Design review of a nanobody against a DUF6908 domain-containing protein

The starting design was a 118-residue nanobody (VHH), modelled against the strands and adjoining loops of a DUF6908 domain-containing protein. All structures and binding outcomes described here were computed rather than measured.

Target sequence, possibly a single domain of the protein: MANIYSRIYKKLEGLGVMDVTESVHLKSQGFMDLVIERLQENHYSLTHYFEQNGDLCPDPDMTIKIVPEMKIAEALTYQDQFCYRVVYPDLEHVNIKAKKELNAFLDQWLSNLKEQGFTWYKVPR

Starting binder: QVQLVESGGGLVQAGGSLRLSCAASRSISNLDIMGWYRQAPGKQRELVADIIANYLATYADSVKGRFTIARDNAKNTAYLQMNSLKPEDTAVYYCNALDLGPNREVLWGQGTQVTVSS

Backbone model:
Amino acid sequence: MANIYSRIYKKLEGLGVMDVTESVHLKSQGFMDLVIERLQENHYSLTHYFEQNGDLCPDPDMTIKIVPEMKIAEALTYQDQFCYRVVYPDLEHVNIKAKKELNAFLDQWLSNLKEQGFTWYKVPR
Amino acid sequence: QVQLVESGGGLVQAGGSLRLSCAASRSISNLDIMGWYRQAPGKQRELVADIIANYLATYADSVKGRFTIARDNAKNTAYLQMNSLKPEDTAVYYCNALDLGPNREVLWGQGTQVTVSS
């Protein structure tokens, strides 16, 4: 069994995340809107939005690093209306609890997105 | 108003070495990711290397084994050690940085020229 970081990479690839060049905004019936944004090469954000008083509110927003040569990916940050969590809080430290929890959350969230129909990439013909 | 400032570029013969430096123009909070891109005339900008904190570095295949990225934690400074330089490495090298905080920001330097003569 591949480790969690390889599993996350495969799920991102299967959803077409790496094919996003700037951003895409997706809707699926009964679920919050999803925005996928390419922040720079090998770095993406995934954001669920809901509307409140005409404003789009993230719940959540996560940033992700891809390492294509190793075929792994990992969560870097998590943000919602109440909190901001970070895996690498400074240049010398890693928050081990956040690393474990955010990657586990991301792994499950990607599976949910696939089942909810948020695949946007173009299928080869 | 934070700016990234590159230094260390110049002219060098093939097989030589250069060390590029990139520092923020003022002290700021932690920059989560720093990296280097390059652009040769008539080509698209390409990633050379980047690094999260001091843990995960990524390199372009064309520079792997020859270039090393590192950071100085105290100064939000990144370095690119470039060894065994080839004429194909000739380009303008740009430093960049990501602040992944709640007000997410991508920063770019103005670039430094590296020229490798045969």
């Amino acid at each position: 069994m591949a480790n969690i970081y390889s599993r996350i990479y495969k799920k991102l690839e299967g959803l077409g995340v790496m094919d996003v060049t700037e951003s895409v905004h997706l809707k699926s019936q009964g679920f919050m809107d999803l925005v996928i944004e390419r922040l720079q090469e090998n770095h993406y954000s995934l954001t669920h939005y809901f509307e409140q008083n005409g404003d789009l509110c993230p719940d959540p927003d996560m940033t992700i690093k891809i390492v294509p040569e190793m075929k792994i990916a990992e969560a870097l940050t998590y943000q919602d209306q109440f909190c901001y969590r970070v895996v690498y809080p400074d240049l010398e430290h890693v928050n081990i609890k956040a690393k474990k929890e955010l990657n586990a959350f991301l792994d499950q969230w990607l599976s949910n997105l696939k089942e909810q129909g948020f695949t946007w990439y173009k299928v080869p013909r | 108003q934070v700016q990234l400032v590159e230094s260390g570029g110049g002219l060098v013969q093939a097989g030589g070495s250069l060390r590029l430096s990139c520092a923020a123009s003022r002290s700021i909070s932690n920059l989560d990711i720093m990296g280097w891109y390059r652009q040769a005339p008539g080509k698209q900008r390409e990633l050379v290397a980047d690094i999260i904190a001091n843990y995960l570095a990524t390199y372009a295949d064309s520079v792997k084994g020859r270039f090393t990225i590192a950071r100085d934690n105290a100064k939000n400074t990144a370095y690119l050690q470039m060894n065994s330089l080839k004429p194909e490495d000739t380009a303008v090298y740009y430093c960049n940085a990501l602040d992944l905080g709640p007000n997410r920001e991508v920063l770019w330097g103005q670039g430094t020229q590296v020229t490798v003569s045969s």

Numbering is sequential along each chain and follows no antibody scheme. In the binder's CDR2, Asp50 formed a salt bridge with target Lys65, which also met binder Ile52, Leu56 and Thr58. Binder residues 53 to 55 lay along the target loop from Tyr88 to His93. In CDR3, Asn96 hydrogen-bonded to target Gln40, Leu98 and Leu100 rested on the strands, and Arg104 paired with target Asp61. CDR1 and the framework supplied further contacts.

Variant 1. Mutating binder Gly101 to Thr was predicted to make the nanobody bind more strongly. Both residues only grazed target Tyr84, but new packing appeared nearby, between binder Leu98 and target Leu39 and between binder Pro102 and target Gln79. Threonine restricts the backbone more than glycine does, so it may have helped by shaping CDR3. This variant became the incumbent, the best design so far and the base for further mutations.

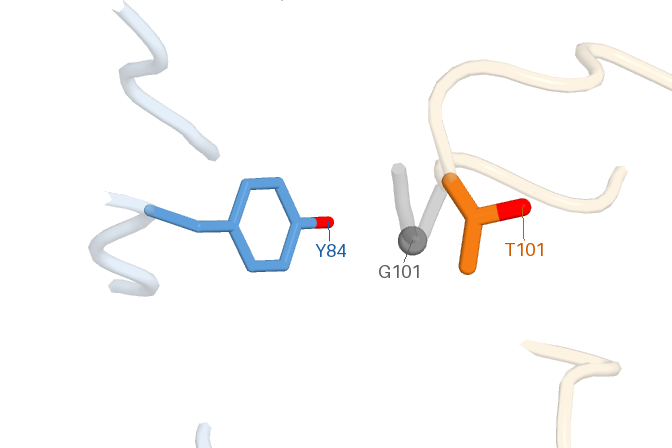
Gly101 to Thr beside target Tyr84, with the old residue in gray, the new in orange and the target in blue. In every panel, a dashed line is a polar contact in that particular model; the text goes by what most predictions agree on, which may be fewer bonds.

Variant 2. With binder Leu98 changed to Val, predicted engagement faded relative to the incumbent. Leucine had lain against target Leu39, Gln40 and His43, and the variant could not be placed reliably. The shorter valine probably could not reach across that patch.

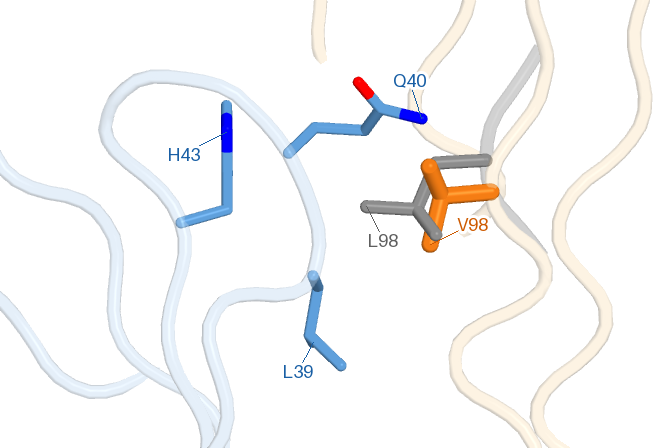
Leu98 to Val, with target Leu39, Gln40 and His43.

Variant 3. After binder Asn96 was mutated to Ile, the computed affinity was far lower. Asparagine had hydrogen-bonded to target Gln40, which an isoleucine side chain cannot do. No dependable binding arrangement emerged, so the loss of that bond is only a plausible cause.

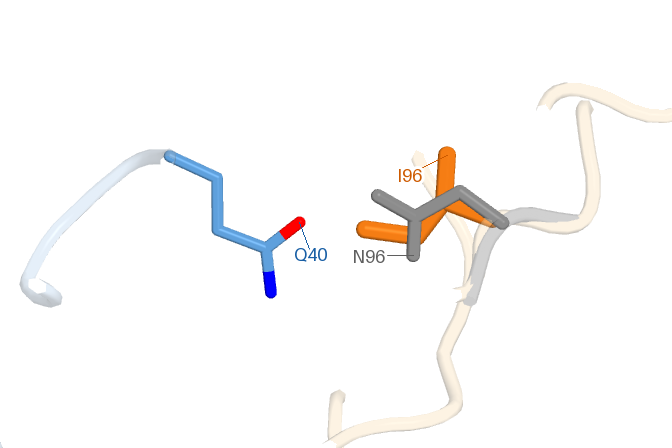
Asn96 to Ile, overlaid on the earlier pose beside target Gln40.

Variant 4. The binder bearing Asn96 to Gln and Arg104 to Ser was predicted to engage far less tightly than the incumbent. Asn96 had bonded to target Gln40, while Arg104 had leaned on target Leu39 and formed a salt bridge with Asp61. Glutamine lengthened the amide side chain and serine removed the charge. The resulting complex was uncertain, and this variant alone could not separate the two effects.

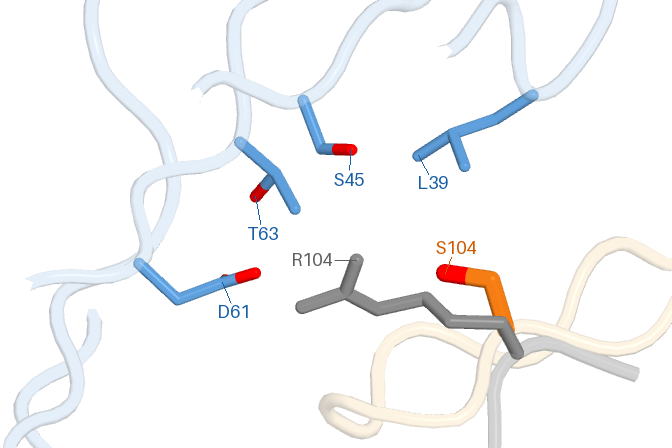
Arg104 to Ser, overlaid on the earlier pose near target Leu39, Ser45, Asp61 and Thr63.

Variant 5. Engineering Asn30 to Pro into the binder left it an essentially unchanged partner in the prediction. This CDR1 asparagine had made no consistent contact, whereas proline sat against target Pro89 and Asp90. Binder Pro102 meanwhile lost its packing with target Gln79, perhaps offsetting the gain. The mutation was not kept.

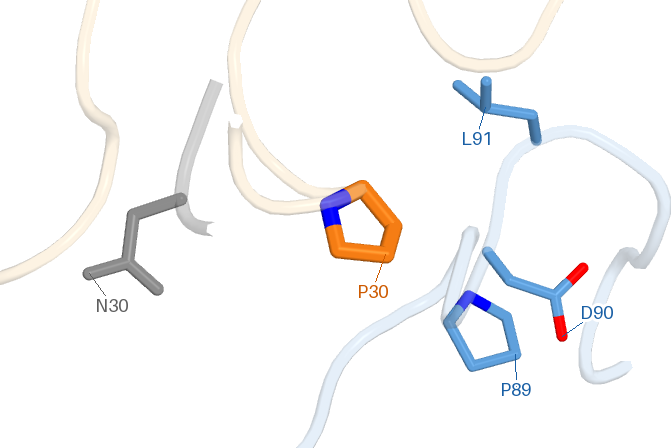
Asn30 to Pro near target Pro89, Asp90 and Leu91, with the old binder overlaid on the new pose.

Variant 6. With Asp50 mutated to Glu and Ala53 to Trp, the binder was expected to bind far less strongly. Asp50 had paired with target Lys65 and Ala53 had touched target Leu91, but the variant found no convincing fit. Glutamate may have carried the charge too far out, or tryptophan may have crowded the target loop, or both.

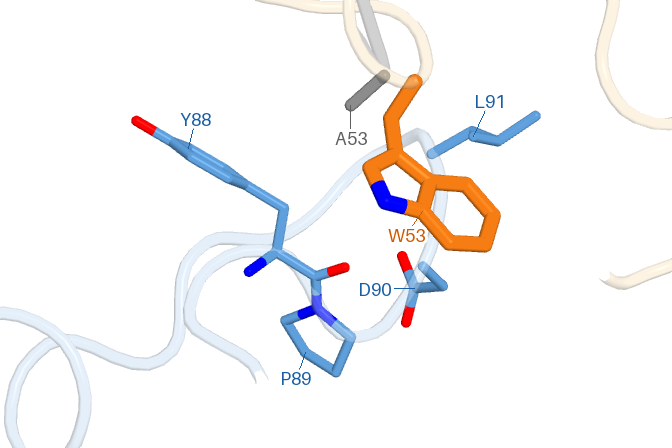
Ala53 to Trp, overlaid on the earlier pose beside target Tyr88, Pro89, Asp90 and Leu91.

Variant 7. Changing binder Asp50 to Ser made the modelled engagement fall sharply. The neutral serine could not replace the salt bridge to target Lys65, and the binder's placement became uncertain. This suggested that the charge pair was an anchor of the interface.

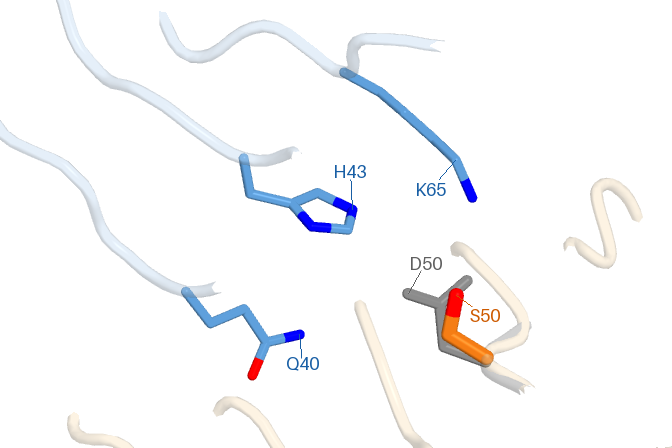
Asp50 to Ser, overlaid on the earlier pose with target Gln40, His43 and Lys65.

Variant 8. After binder Ala53 was mutated to Leu, the predicted affinity was far lower. Alanine's methyl group had fitted against target Leu91, whereas leucine gave no trustworthy complex. A hydrophobic neighbor does not guarantee room for a larger side chain, and space here was probably tight.

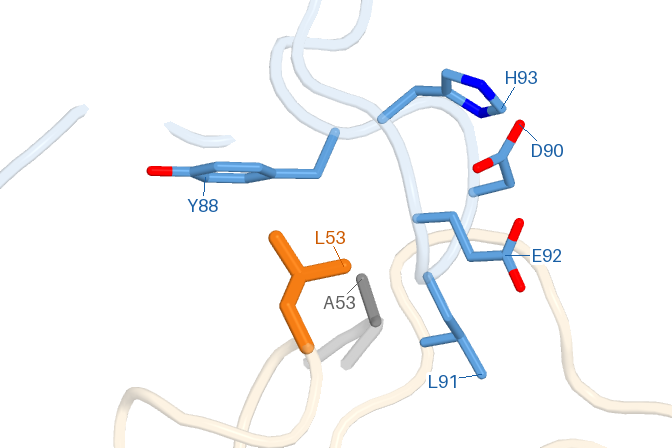
Ala53 to Leu, with target Tyr88, Asp90, Leu91, Glu92 and His93.

Variant 9. The binder bearing Ala53 to Ser and Leu56 to Asn was predicted to engage far more tightly than the incumbent. Ser53 kept the contact with target Leu91 and added Tyr88. Where Leu56 had simply rested against target Lys65, Asn56 hydrogen-bonded to target Lys65, Glu74 and Tyr88 and packed against that tyrosine. Binder Asn54 also gained packing with target Leu91. An amide both donates and accepts hydrogen bonds, which plausibly suited this polar patch, although neither mutation was tested alone. Both joined Thr101 in the new incumbent.

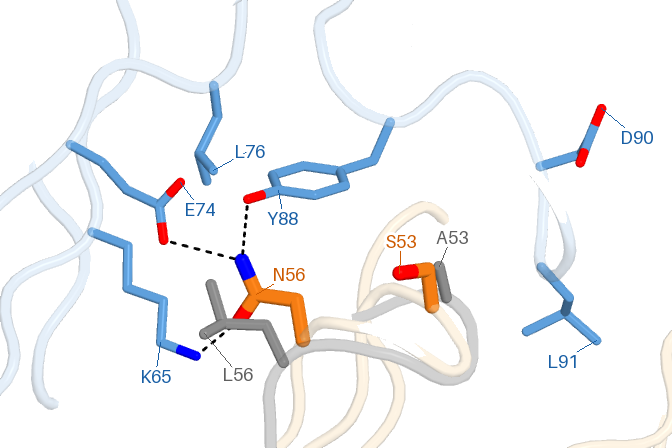
Leu56 to Asn and Ala53 to Ser, with target Lys65, Glu74, Tyr88 and Leu91.

Variant 10. Introducing Asn56 to Arg and Thr58 to Ile made the binder a far looser partner in the model. Both original residues had hydrogen-bonded to target Lys65, with Asn56 also reaching target Glu74 and Tyr88. The new contacts could not be established. Arginine may have repelled the lysine, and isoleucine lacked threonine's hydroxyl, so either could have contributed.

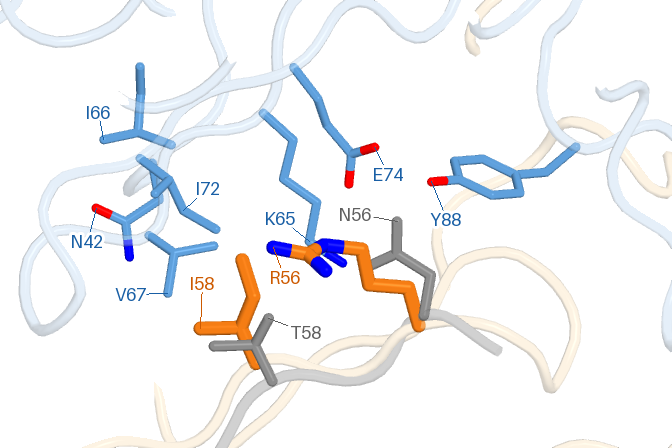
Asn56 to Arg and Thr58 to Ile, with target Lys65, Val67, Glu74 and Tyr88.

Variant 11. With Asn56 mutated to Lys, the binder was predicted to bind far less strongly. Lysine formed a salt bridge with target Glu74 but gave up asparagine's hydrogen bonds to target Lys65 and Tyr88, along with the tyrosine packing. The new charge pair apparently could not repay those losses, and a positive charge near target Lys65 may have added a cost.

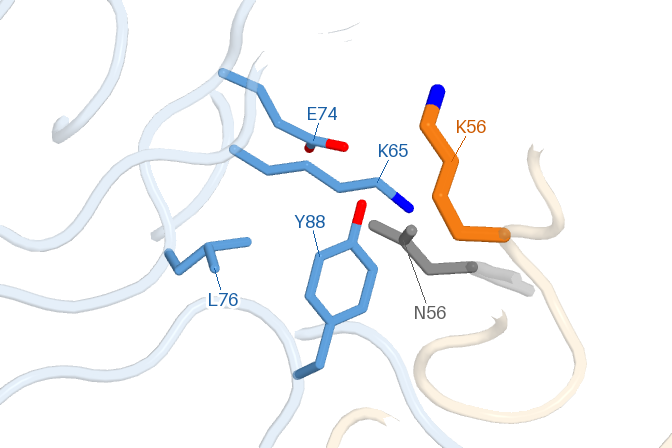
Asn56 to Lys, with target Lys65, Glu74, Leu76 and Tyr88.

Variant 12. With binder Asn56 changed to Arg and Leu98 to His, computed engagement dropped steeply. The mutations replaced both the amide that linked target Lys65, Glu74 and Tyr88 and the leucine that covered target Leu39, Gln40 and His43. The binding geometry was unresolved, and the loss could not be assigned to either change, though it was consistent with position 56 disfavoring long, positive side chains.

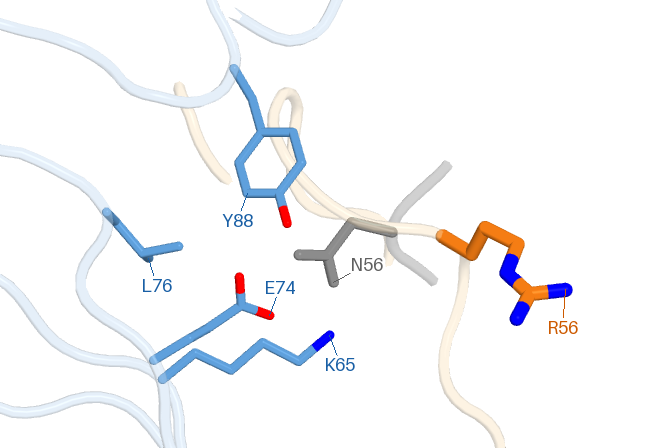
Asn56 to Arg, overlaid on the earlier pose with target Lys65, Glu74, Leu76 and Tyr88.

Variant 13. After binder Leu100 was mutated to Trp, the expected affinity was far lower. Leucine had nestled against target Thr63, Leu76 and Thr77, and the variant did not settle into a credible position. The rigid indole was probably too large for that part of the strands.

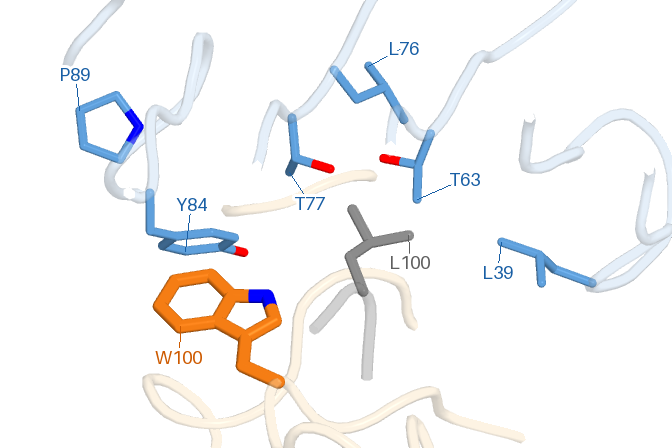
Leu100 to Trp, overlaid on the earlier pose near target Thr63, Leu76, Thr77 and Tyr84.

Variant 14. The binder bearing Arg104 to Ser was predicted to engage far less tightly than the incumbent. Serine had neither the charge to pair with target Asp61 nor the long chain that had lain on Leu39, which likely explains why no reliable complex formed. The mutation was thus damaging alone, leaving the effect of Asn96 to Gln in variant 4 unknown.

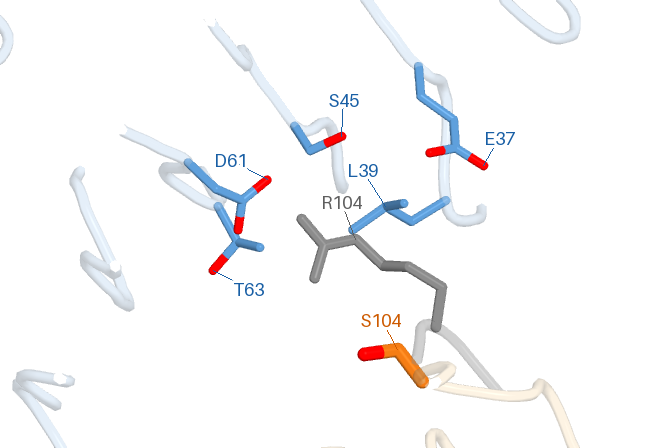
Arg104 to Ser, overlaid on the earlier pose with target Glu37, Leu39 and Asp61.

Variant 15. Engineering Pro102 to Arg into the binder made it a tighter predicted partner. Proline had packed against target Gln79, while arginine only brushed it and showed no new salt bridge. The contacts did not explain the gain. The mutation was carried into the new incumbent.

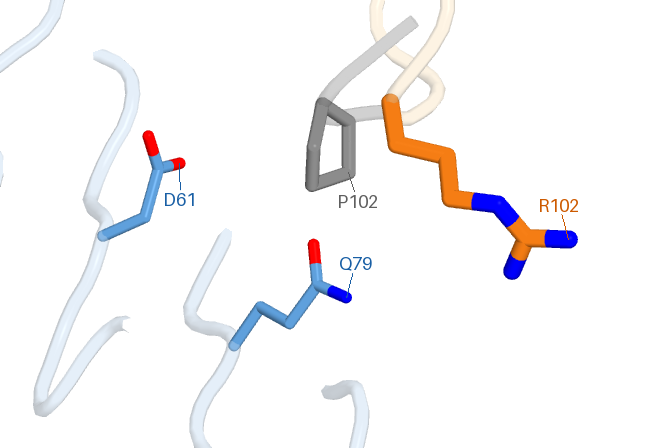
Pro102 to Arg, with target Asp61 and Gln79.

Variant 16. When Asn30 to Pro was tried on this incumbent, the binder was predicted to bind about as strongly as before. Asn30 by now lay against target Asp90, and proline merely preserved that contact. The incumbent stood.

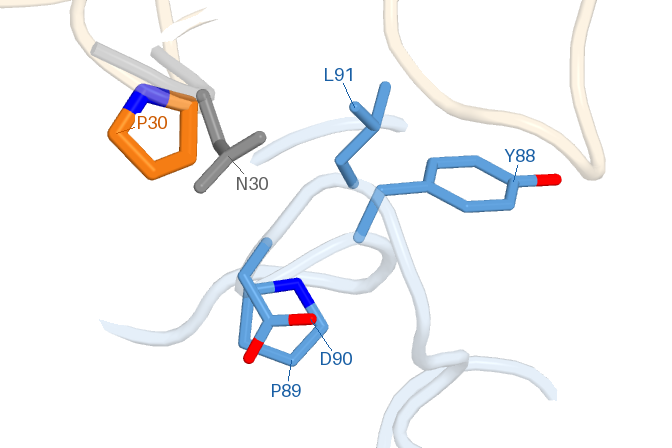
Asn30 to Pro, with target Tyr88, Pro89, Asp90 and Leu91.

The best design overall was variant 15, which combined Ala53 to Ser, Leu56 to Asn, Gly101 to Thr and Pro102 to Arg. It was predicted to bind far more strongly than the starting design, and its interface was modelled with confidence.

Final binder: QVQLVESGGGLVQAGGSLRLSCAASRSISNLDIMGWYRQAPGKQRELVADIISNYNATYADSVKGRFTIARDNAKNTAYLQMNSLKPEDTAVYYCNALDLTRNREVLWGQGTQVTVSS

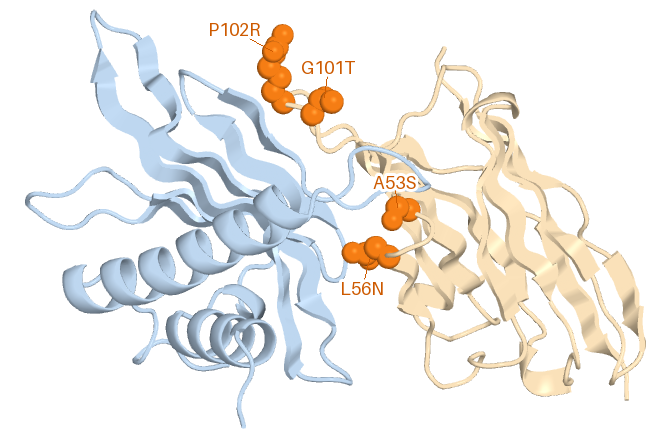
The whole final complex, with the target in pale blue, the binder in pale orange and the side chains that differ from the start as orange spheres.

Against this target, the predictions favored a polar CDR2 surface around target Lys65. Binder Asp50 supplied the counter-charge, Thr58 a hydrogen bond, and Asn56 a neutral amide that also reached target Glu74 and Tyr88. Binder position 53, beside target Leu91, suited a small residue, and the large gain came from Ser53 and Asn56 together. In CDR3, the predictions favored Asn96 facing target Gln40, leucines at 98 and 100 on the strands, and Arg104 opposite target Asp61. Binder Thr101 and Arg102 each helped despite little direct contact, while proline at position 30 made no clear difference.

The predictions argued against removing the binder's charges at 50 or 104, adding bulk at 53 or 100, shortening Leu98, making position 96 hydrophobic, or placing a long, positive side chain at 56.